Mutations in a minibinder designed against an Nmd3 N-terminal domain-containing protein from Planctomycetota

Target sequence: MKKASRFNKHTRGQLSNENDPYLPPKGKGLPSVSLCKDCTAVYQNKKWFLDPKLYEKKKAMKTVNWVTCPACKKIKENVPGGIVKLKGDFLKEHKQEIMNLIRHEDERSKTYNPLKRIMKIQEKNNEIEIHTTTGTLAQRIGSILFKAYDGEVEYKKHENMKFIRVEWRR

Starting binder sequence: SKKNKIMQKLIDLIYDAVFSGDEKIFKKRLKKIIKLAEKKDRKEIFENALDYLEEEIKESESFDPELAENYKRMYKLVKKVLKEQ

Co-folded model of the target and the binder:
């Protein structure tokens, strides 16, 4: 076939936030103390926190910059970083148990990166589809299900859509 | 498959270890998990772990620079262990 295929040996620049339109460019942070208009995310000291008590405290300040945080922006624009599909007879028989585990992991993930969130959950034909703001949360959901219940986990990257698809089947 | 199971164990290790900060324990556990893999699969398993870490770095870098640095240190450790294999 053709000439040598192009491959993903691009420069380290593909790890920068300039390749993700939902992240601020490196070196251009938000003003100190920015609050999300749509959730309780607080940006200060170049870091995001998801903390309702801190949010209310900072909300009373004289100068507050209001923004839409990256997670809420992805939710509003329906641009997931990951999609998880759950399938199988075991899923059907243990649905509530499985969903409780996933929601627990969602809460745990927020302590690591407060912008990692489940965007929506859809049930169709005894299958469950979960959309996440980040691809790593989708991968983590696959990992915890495999750890807890075994089954089959598969990952597929969609370069044209810039997201990852995870399928767990049992 | 056994390969997929080991890949999931590495993702779990990375996730659990990022806040502990103990590089020696991470390295020791990483080596133990890799030895569970057949030699033919080890490169693919390491590359999967590196791909996962690259995404965590990308996602963290502008939100939480300290977390991003923790993932970068783990990335370097995984590459170092790969070279030692």

All structures and binding outcomes here are computational predictions, and none has been measured.

Trial 1. The D51E variant is predicted to bind about as well as the starting design. Asp51, in binder helix 3, only grazes target Lys157, whereas the longer glutamate forms salt bridges with Lys157 and Arg6 in a shifted pose. These bring no evident gain, and the starting sequence remains the working design.

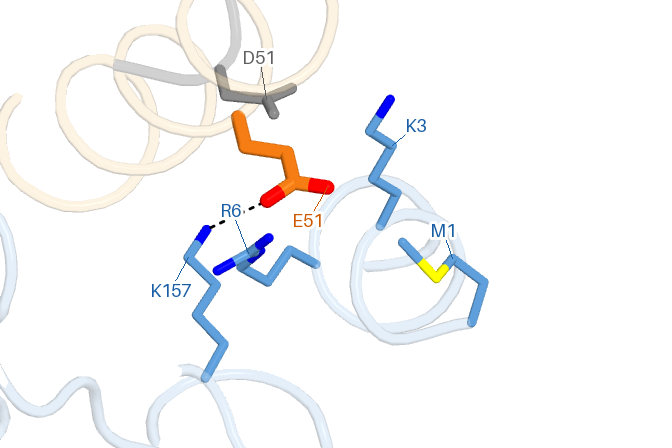
D51E (old side chain gray, new one orange) with target Met1, Lys3, Arg6 and Lys157 (blue). In every panel, a dashed line is a polar contact in that particular model; the description keeps to bonds found in a majority of the models.

Trial 2. Predicted affinity for the K58R/E59K variant falls sharply, and both mutations are discarded. In binder helix 3, Lys58 has little target contact, while Glu59 lies against target Thr134 and Thr136 and hydrogen-bonds to the latter. The variant cannot be placed reliably. Charge reversal at position 59 is a plausible cause, although the mutations are not separated.

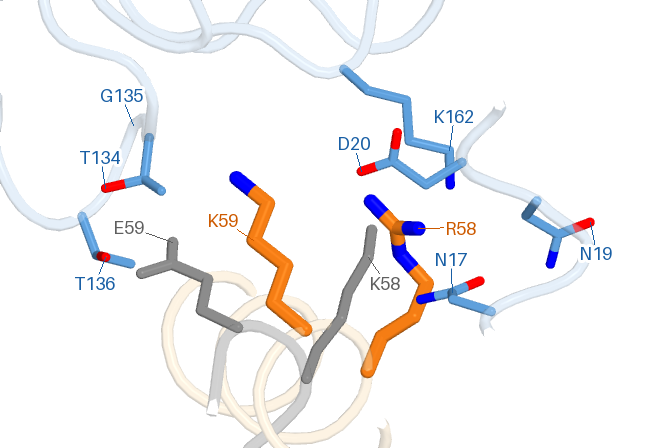
K58R and E59K with target Asp20, Thr134, Gly135, Thr136 and Lys162.

Trial 3. The computed effect of Y15I on binding is favorable, and the variant becomes the working design. Tyr15, in binder helix 1, hydrogen-bonds to target Glu105 and rests against Arg108, Tyr112 and Arg140; isoleucine makes no persistent contact here. The pose shifts, and target Arg140 trades its salt bridge with binder Asp12 for one with Asp16 and also meets Phe19. The smaller side chain may let the helix seat better.

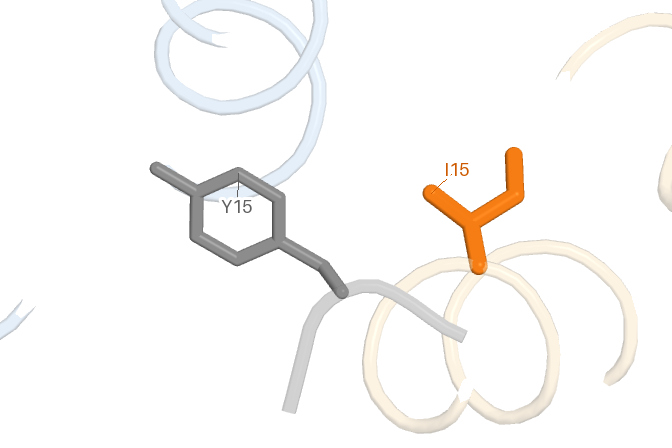
Y15I, with the old binder superposed on the new pose and no target residue near enough to draw.

Trial 4. The E47R/F63Y variant is predicted to bind less well than the working design and is dropped. In binder helix 3, Arg47 loses the contact Glu47 makes with target Arg12, possibly through repulsion. Phe63 lies against target Pro70, Lys74 and Leu115, with a backbone hydrogen bond to Trp48, whereas Tyr63 contacts only Asn113. The shifted binder also loses its Asp16 and Phe19 contacts with Arg140. Either mutation could be responsible.

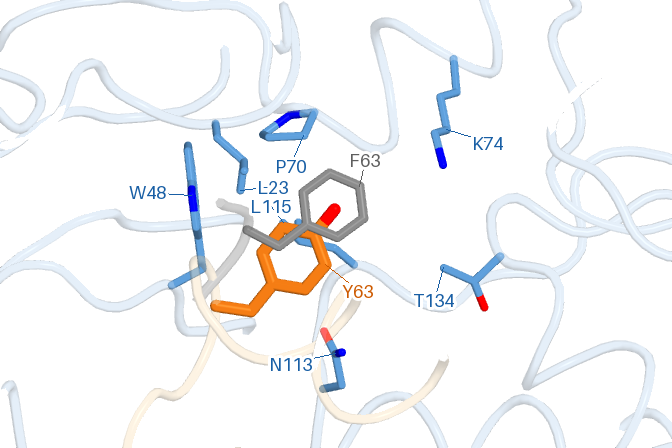
F63Y with target Trp48, Pro70, Lys74, Asn113 and Leu115.

Trial 5. Predicted affinity for the E44F/F63S variant rises, and both mutations enter the working design. In binder helix 3, Glu44 has no lasting target contact, but phenylalanine reaches target Ala4 and Arg6. Ser63 gives up the Pro70 and Lys74 contacts, keeps Leu115, pairs backbone to backbone with Trp48 and hydrogen-bonds to Asn113. The added packing, the small polar side chain or both could account for the gain.

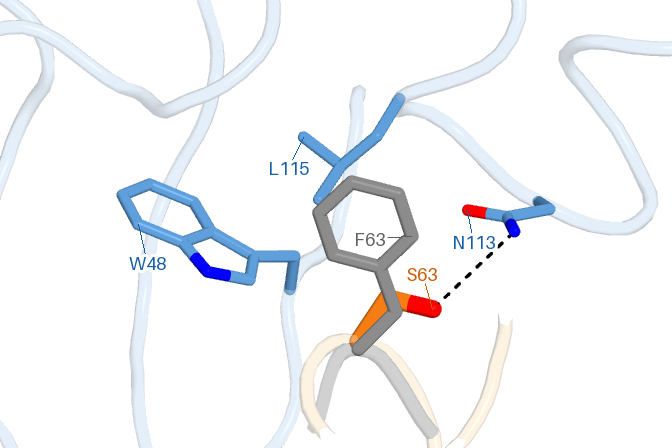
F63S with target Trp48, Asn113 and Leu115, the old binder superposed on the new pose.

Trial 6. The computed effect of Q8S/K58E is strongly favorable, and both mutations are carried forward. In binder helix 1, Ser8 keeps the contact of Gln8 with target Phe146 but not with Val153. Lys58 hydrogen-bonds to target Gln14 but sits near the like-charged Lys157; Glu58 only brushes Leu23 and Lys162. As the pose shifts, binder Lys5 gains a hydrogen bond to the target Gly151 backbone, Ile11 meets Tyr155, and Phe44 leaves Arg6. Reduced repulsion and a closer fit of helix 1 are possible explanations, but neither mutation is tested alone.

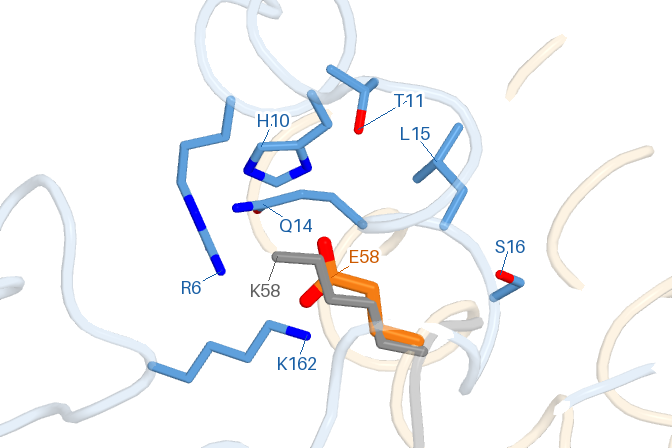
K58E with target Arg6, Gln14, Leu15, Ser16 and Lys162.

Trial 7. The D12W/Y52H variant is predicted to bind more weakly and is not kept. Binder Asp12, in helix 1, hydrogen-bonds to target Ser143 and touches Lys147; tryptophan covers both and Phe146 but loses the bond. In helix 3, His52 preserves the packing of Tyr52 on target Thr136 and Gln139 and adds a hydrogen bond to Gln139. The binder adopts a different pose, perhaps to accommodate the bulky indole, although H52 may also contribute.

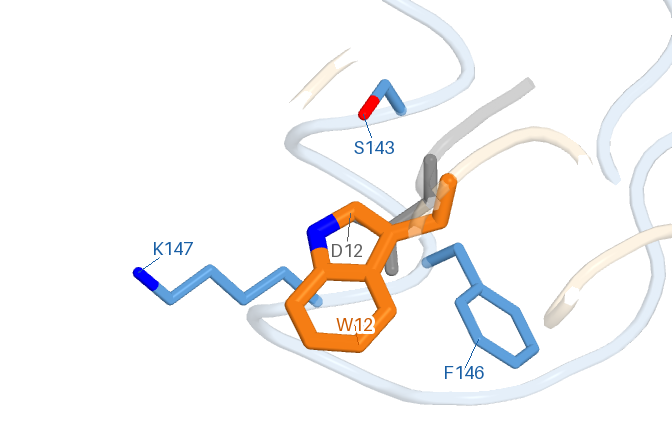
D12W with target Ser143, Phe146 and Lys147, the old binder superposed on the new pose.

Trial 8. Predicted affinity for the S60D/E61H variant drops steeply, so the working design stands. In binder helix 3, Ser60 is only marginally in contact with target Asn113, as is Glu61 with Ser16 and Asn17. No reliable pose emerges for the variant, and such faint contacts do not explain so large a loss.

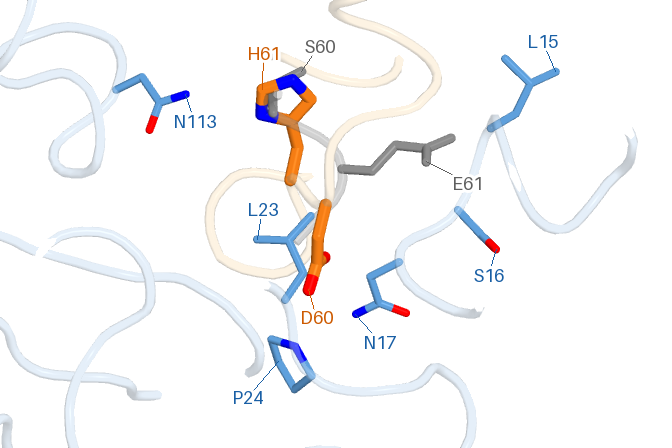
S60D and E61H with target Ser16, Asn17 and Asn113, the variant superposed on the earlier design's pose.

Trial 9. The computed effect of L50N/E59V is strongly detrimental, and the pair is rejected. Neither residue at position 50, in binder helix 3, holds a target contact. Glu59 hydrogen-bonds to the backbone of target Gly135 and Thr136 and to the Thr136 side chain, as suits a carboxylate at the start of a helix. Valine cannot do this and scarcely reaches the target. Together with trial 2, this suggests that Glu59 is an anchor, though L50N could also disturb the binder's fold.

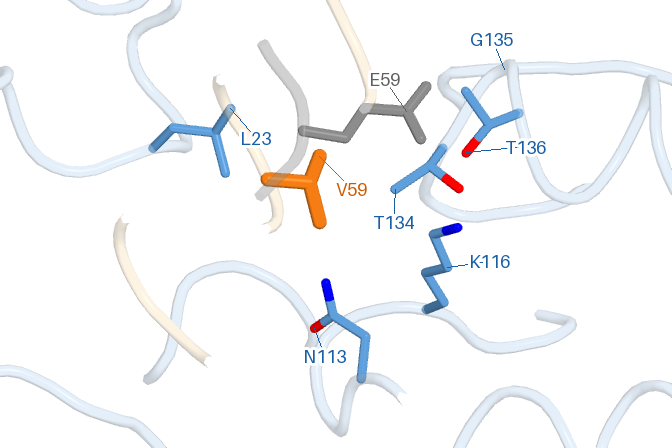
E59V with target Asn113, Lys116, Thr134, Gly135 and Thr136.

Trial 10. The F19M variant is predicted to bind far less well and is set aside. The Phe19 ring, in binder helix 1, lies against target Arg108, Tyr112 and Arg140, whose flat groups suit an aromatic partner. Methionine retains only Arg140, and the shifted binder loses the Ile15 contact with target Gln139 and the Lys5 bond to Gly151. The ring appears to help hold this particular pose.

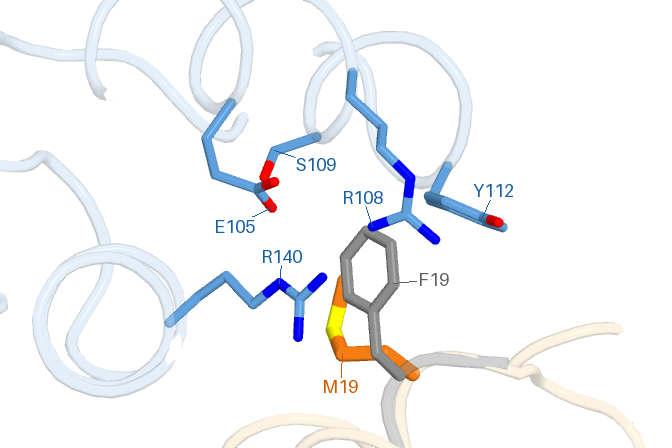
F19M with target Arg108, Tyr112 and Arg140.

Trial 11. Predicted affinity for the I15T/E55S variant is essentially unchanged, and neither mutation is adopted. Binder Ile15 now lies against target Gln139, Arg140 and Ser143, of which threonine keeps only Arg140. In helix 3, Ser55 forfeits the hydrogen bond of Glu55 to target Gln139 and its salt bridge with Lys157. The pose shifts, and new contacts from binder Asn4 to target Val153 and Glu154 may offset these losses and the release of binder Lys5 from Asp150 and Gly151.

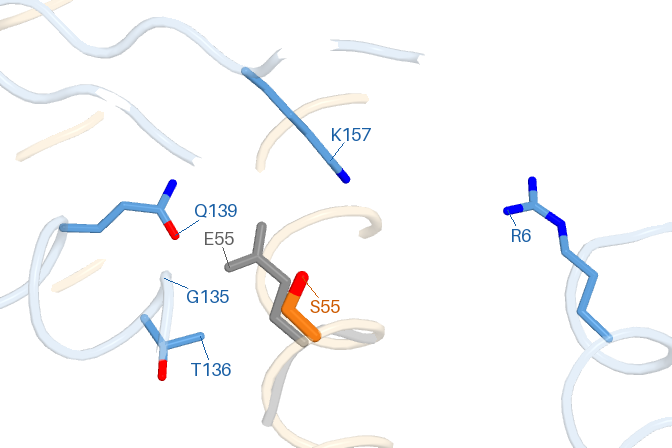
E55S with target Thr136, Gln139 and Lys157.

Trial 12. The computed effect of K5S is detrimental, so Lys5 stays. From binder helix 1, lysine reaches a target loop, forming a salt bridge with Asp150 and a hydrogen bond to the Gly151 backbone. Serine is short and uncharged and only skims Phe146. Losing these links probably explains the decline, since no Asn4 contacts replace them as in trial 11, and a new salt bridge from binder Glu58 to target Lys162 is evidently insufficient.

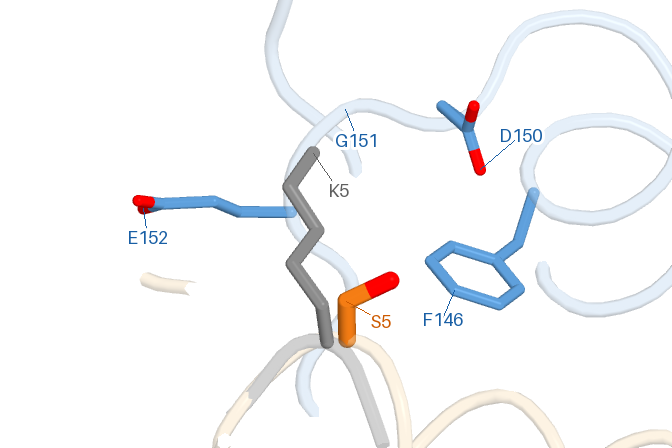
K5S with target Phe146, Asp150 and Gly151.

Trial 13. The I15V/F19M variant is predicted to bind about as well as the working design, which is retained. Binder Val15 contacts only target Arg140, and Met19 only Tyr112. The pose shifts, releasing the binder Lys5 contacts and the Asp16 salt bridge with target Lys147, while Asn4 settles against Val153, Glu154 and Tyr155. Because F19M alone is predicted to be very costly, valine apparently compensates, perhaps by permitting this alternative seating.

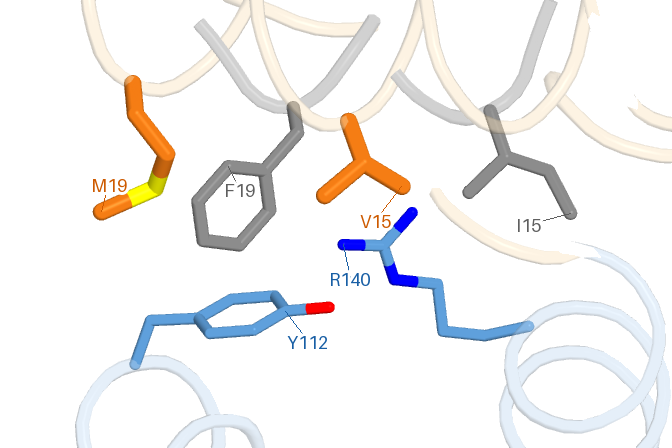
I15V and F19M with target Tyr112 and Arg140, the old binder superposed on the new pose.

Trial 14. Predicted affinity for the E54L/E55K variant decreases, and neither mutation is kept. In binder helix 3, Leu54 contacts target Gln14 and Leu15, whereas Glu54 touches Phe7. Lys55 loses the bonds of Glu55 to target Gln139 and Lys157, rests on Ile164 and brings a positive charge near Lys157. Serine is tolerated here in trial 11, so repulsion seems likelier to matter than the lost bonds, though E54L may contribute.

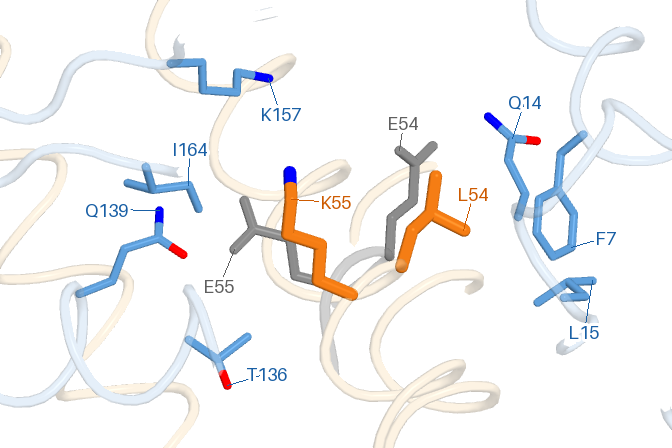
E54L and E55K with target Phe7, Gln14, Leu15, Gln139, Lys157 and Ile164.

Trial 15. The computed effect of E58Q/S63Q is neutral, and the working design is unchanged. Binder Gln58 hydrogen-bonds to target Lys162 and the Ser16 backbone, where Glu58 makes little contact. Gln63 loses the Ser63 bond to target Asn113 and its Leu115 contact, but bonds to the Trp48 backbone and lies against Lys47, Trp48, Asn113 and Pro114. Binder Asn4 again gains contacts as Lys5 loses them, and the exchanges appear to balance.

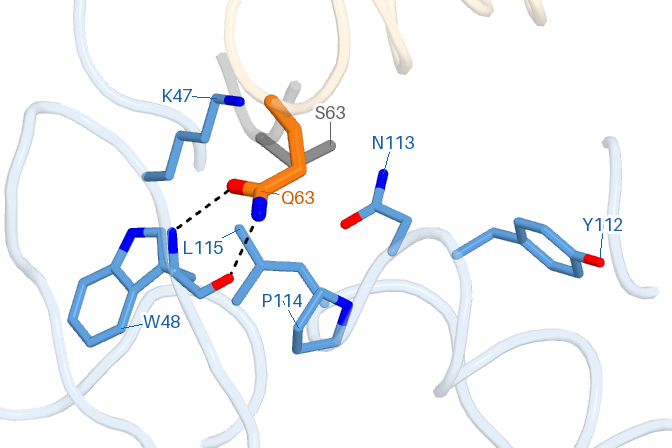
S63Q with target Lys47, Trp48, Asn113, Pro114 and Leu115.

The best design overall comes from trial 6 and carries Q8S, Y15I, E44F, K58E and F63S. It has a confidently modelled interface and is predicted to bind far better than the starting design.

Final binder sequence: SKKNKIMSKLIDLIIDAVFSGDEKIFKKRLKKIIKLAEKKDRKFIFENALDYLEEEIEESESSDPELAENYKRMYKLVKKVLKEQ

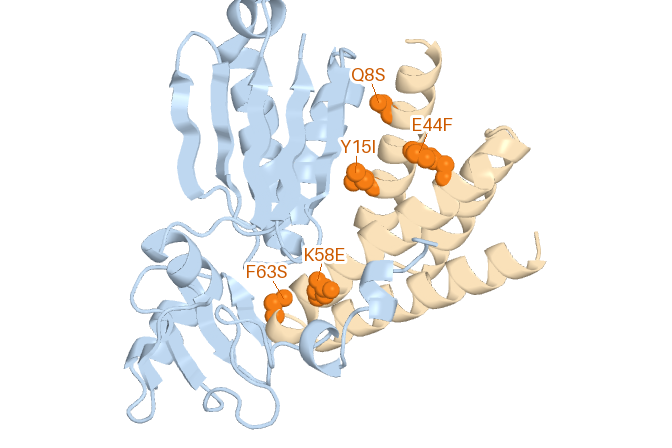
The final complex, with the target pale blue, the binder pale orange and side chains that differ from the start as orange spheres.

The predictions favor an interface carried by binder helices 1 and 3. In helix 1, they favor lysine at position 5 for target Asp150 and Gly151, compact polar residues at 8 and 12 near Phe146 and Ser143, and nonpolar Ile11 against Tyr155. Position 15 does better with isoleucine than tyrosine, and with Ile15 present, position 19 needs its aromatic ring against Arg108, Tyr112 and Arg140.

In helix 3, the predictions favor glutamate at 59 for target Gly135 and Thr136, Tyr52 against Thr136 and Gln139, acidic or neutral polar residues at 55 and 58, and serine or glutamine at 63 beside Trp48. Binder Asp16, Glu56 and Asp64 complement target Lys147, Lys116 and Lys47. The changes to avoid, mostly inferred from paired mutations, are positive charge near target Lys157, replacement of Glu59, a bulky residue at 12 and the S60D/E61H combination. Additional contacts alone do not reliably improve predicted binding.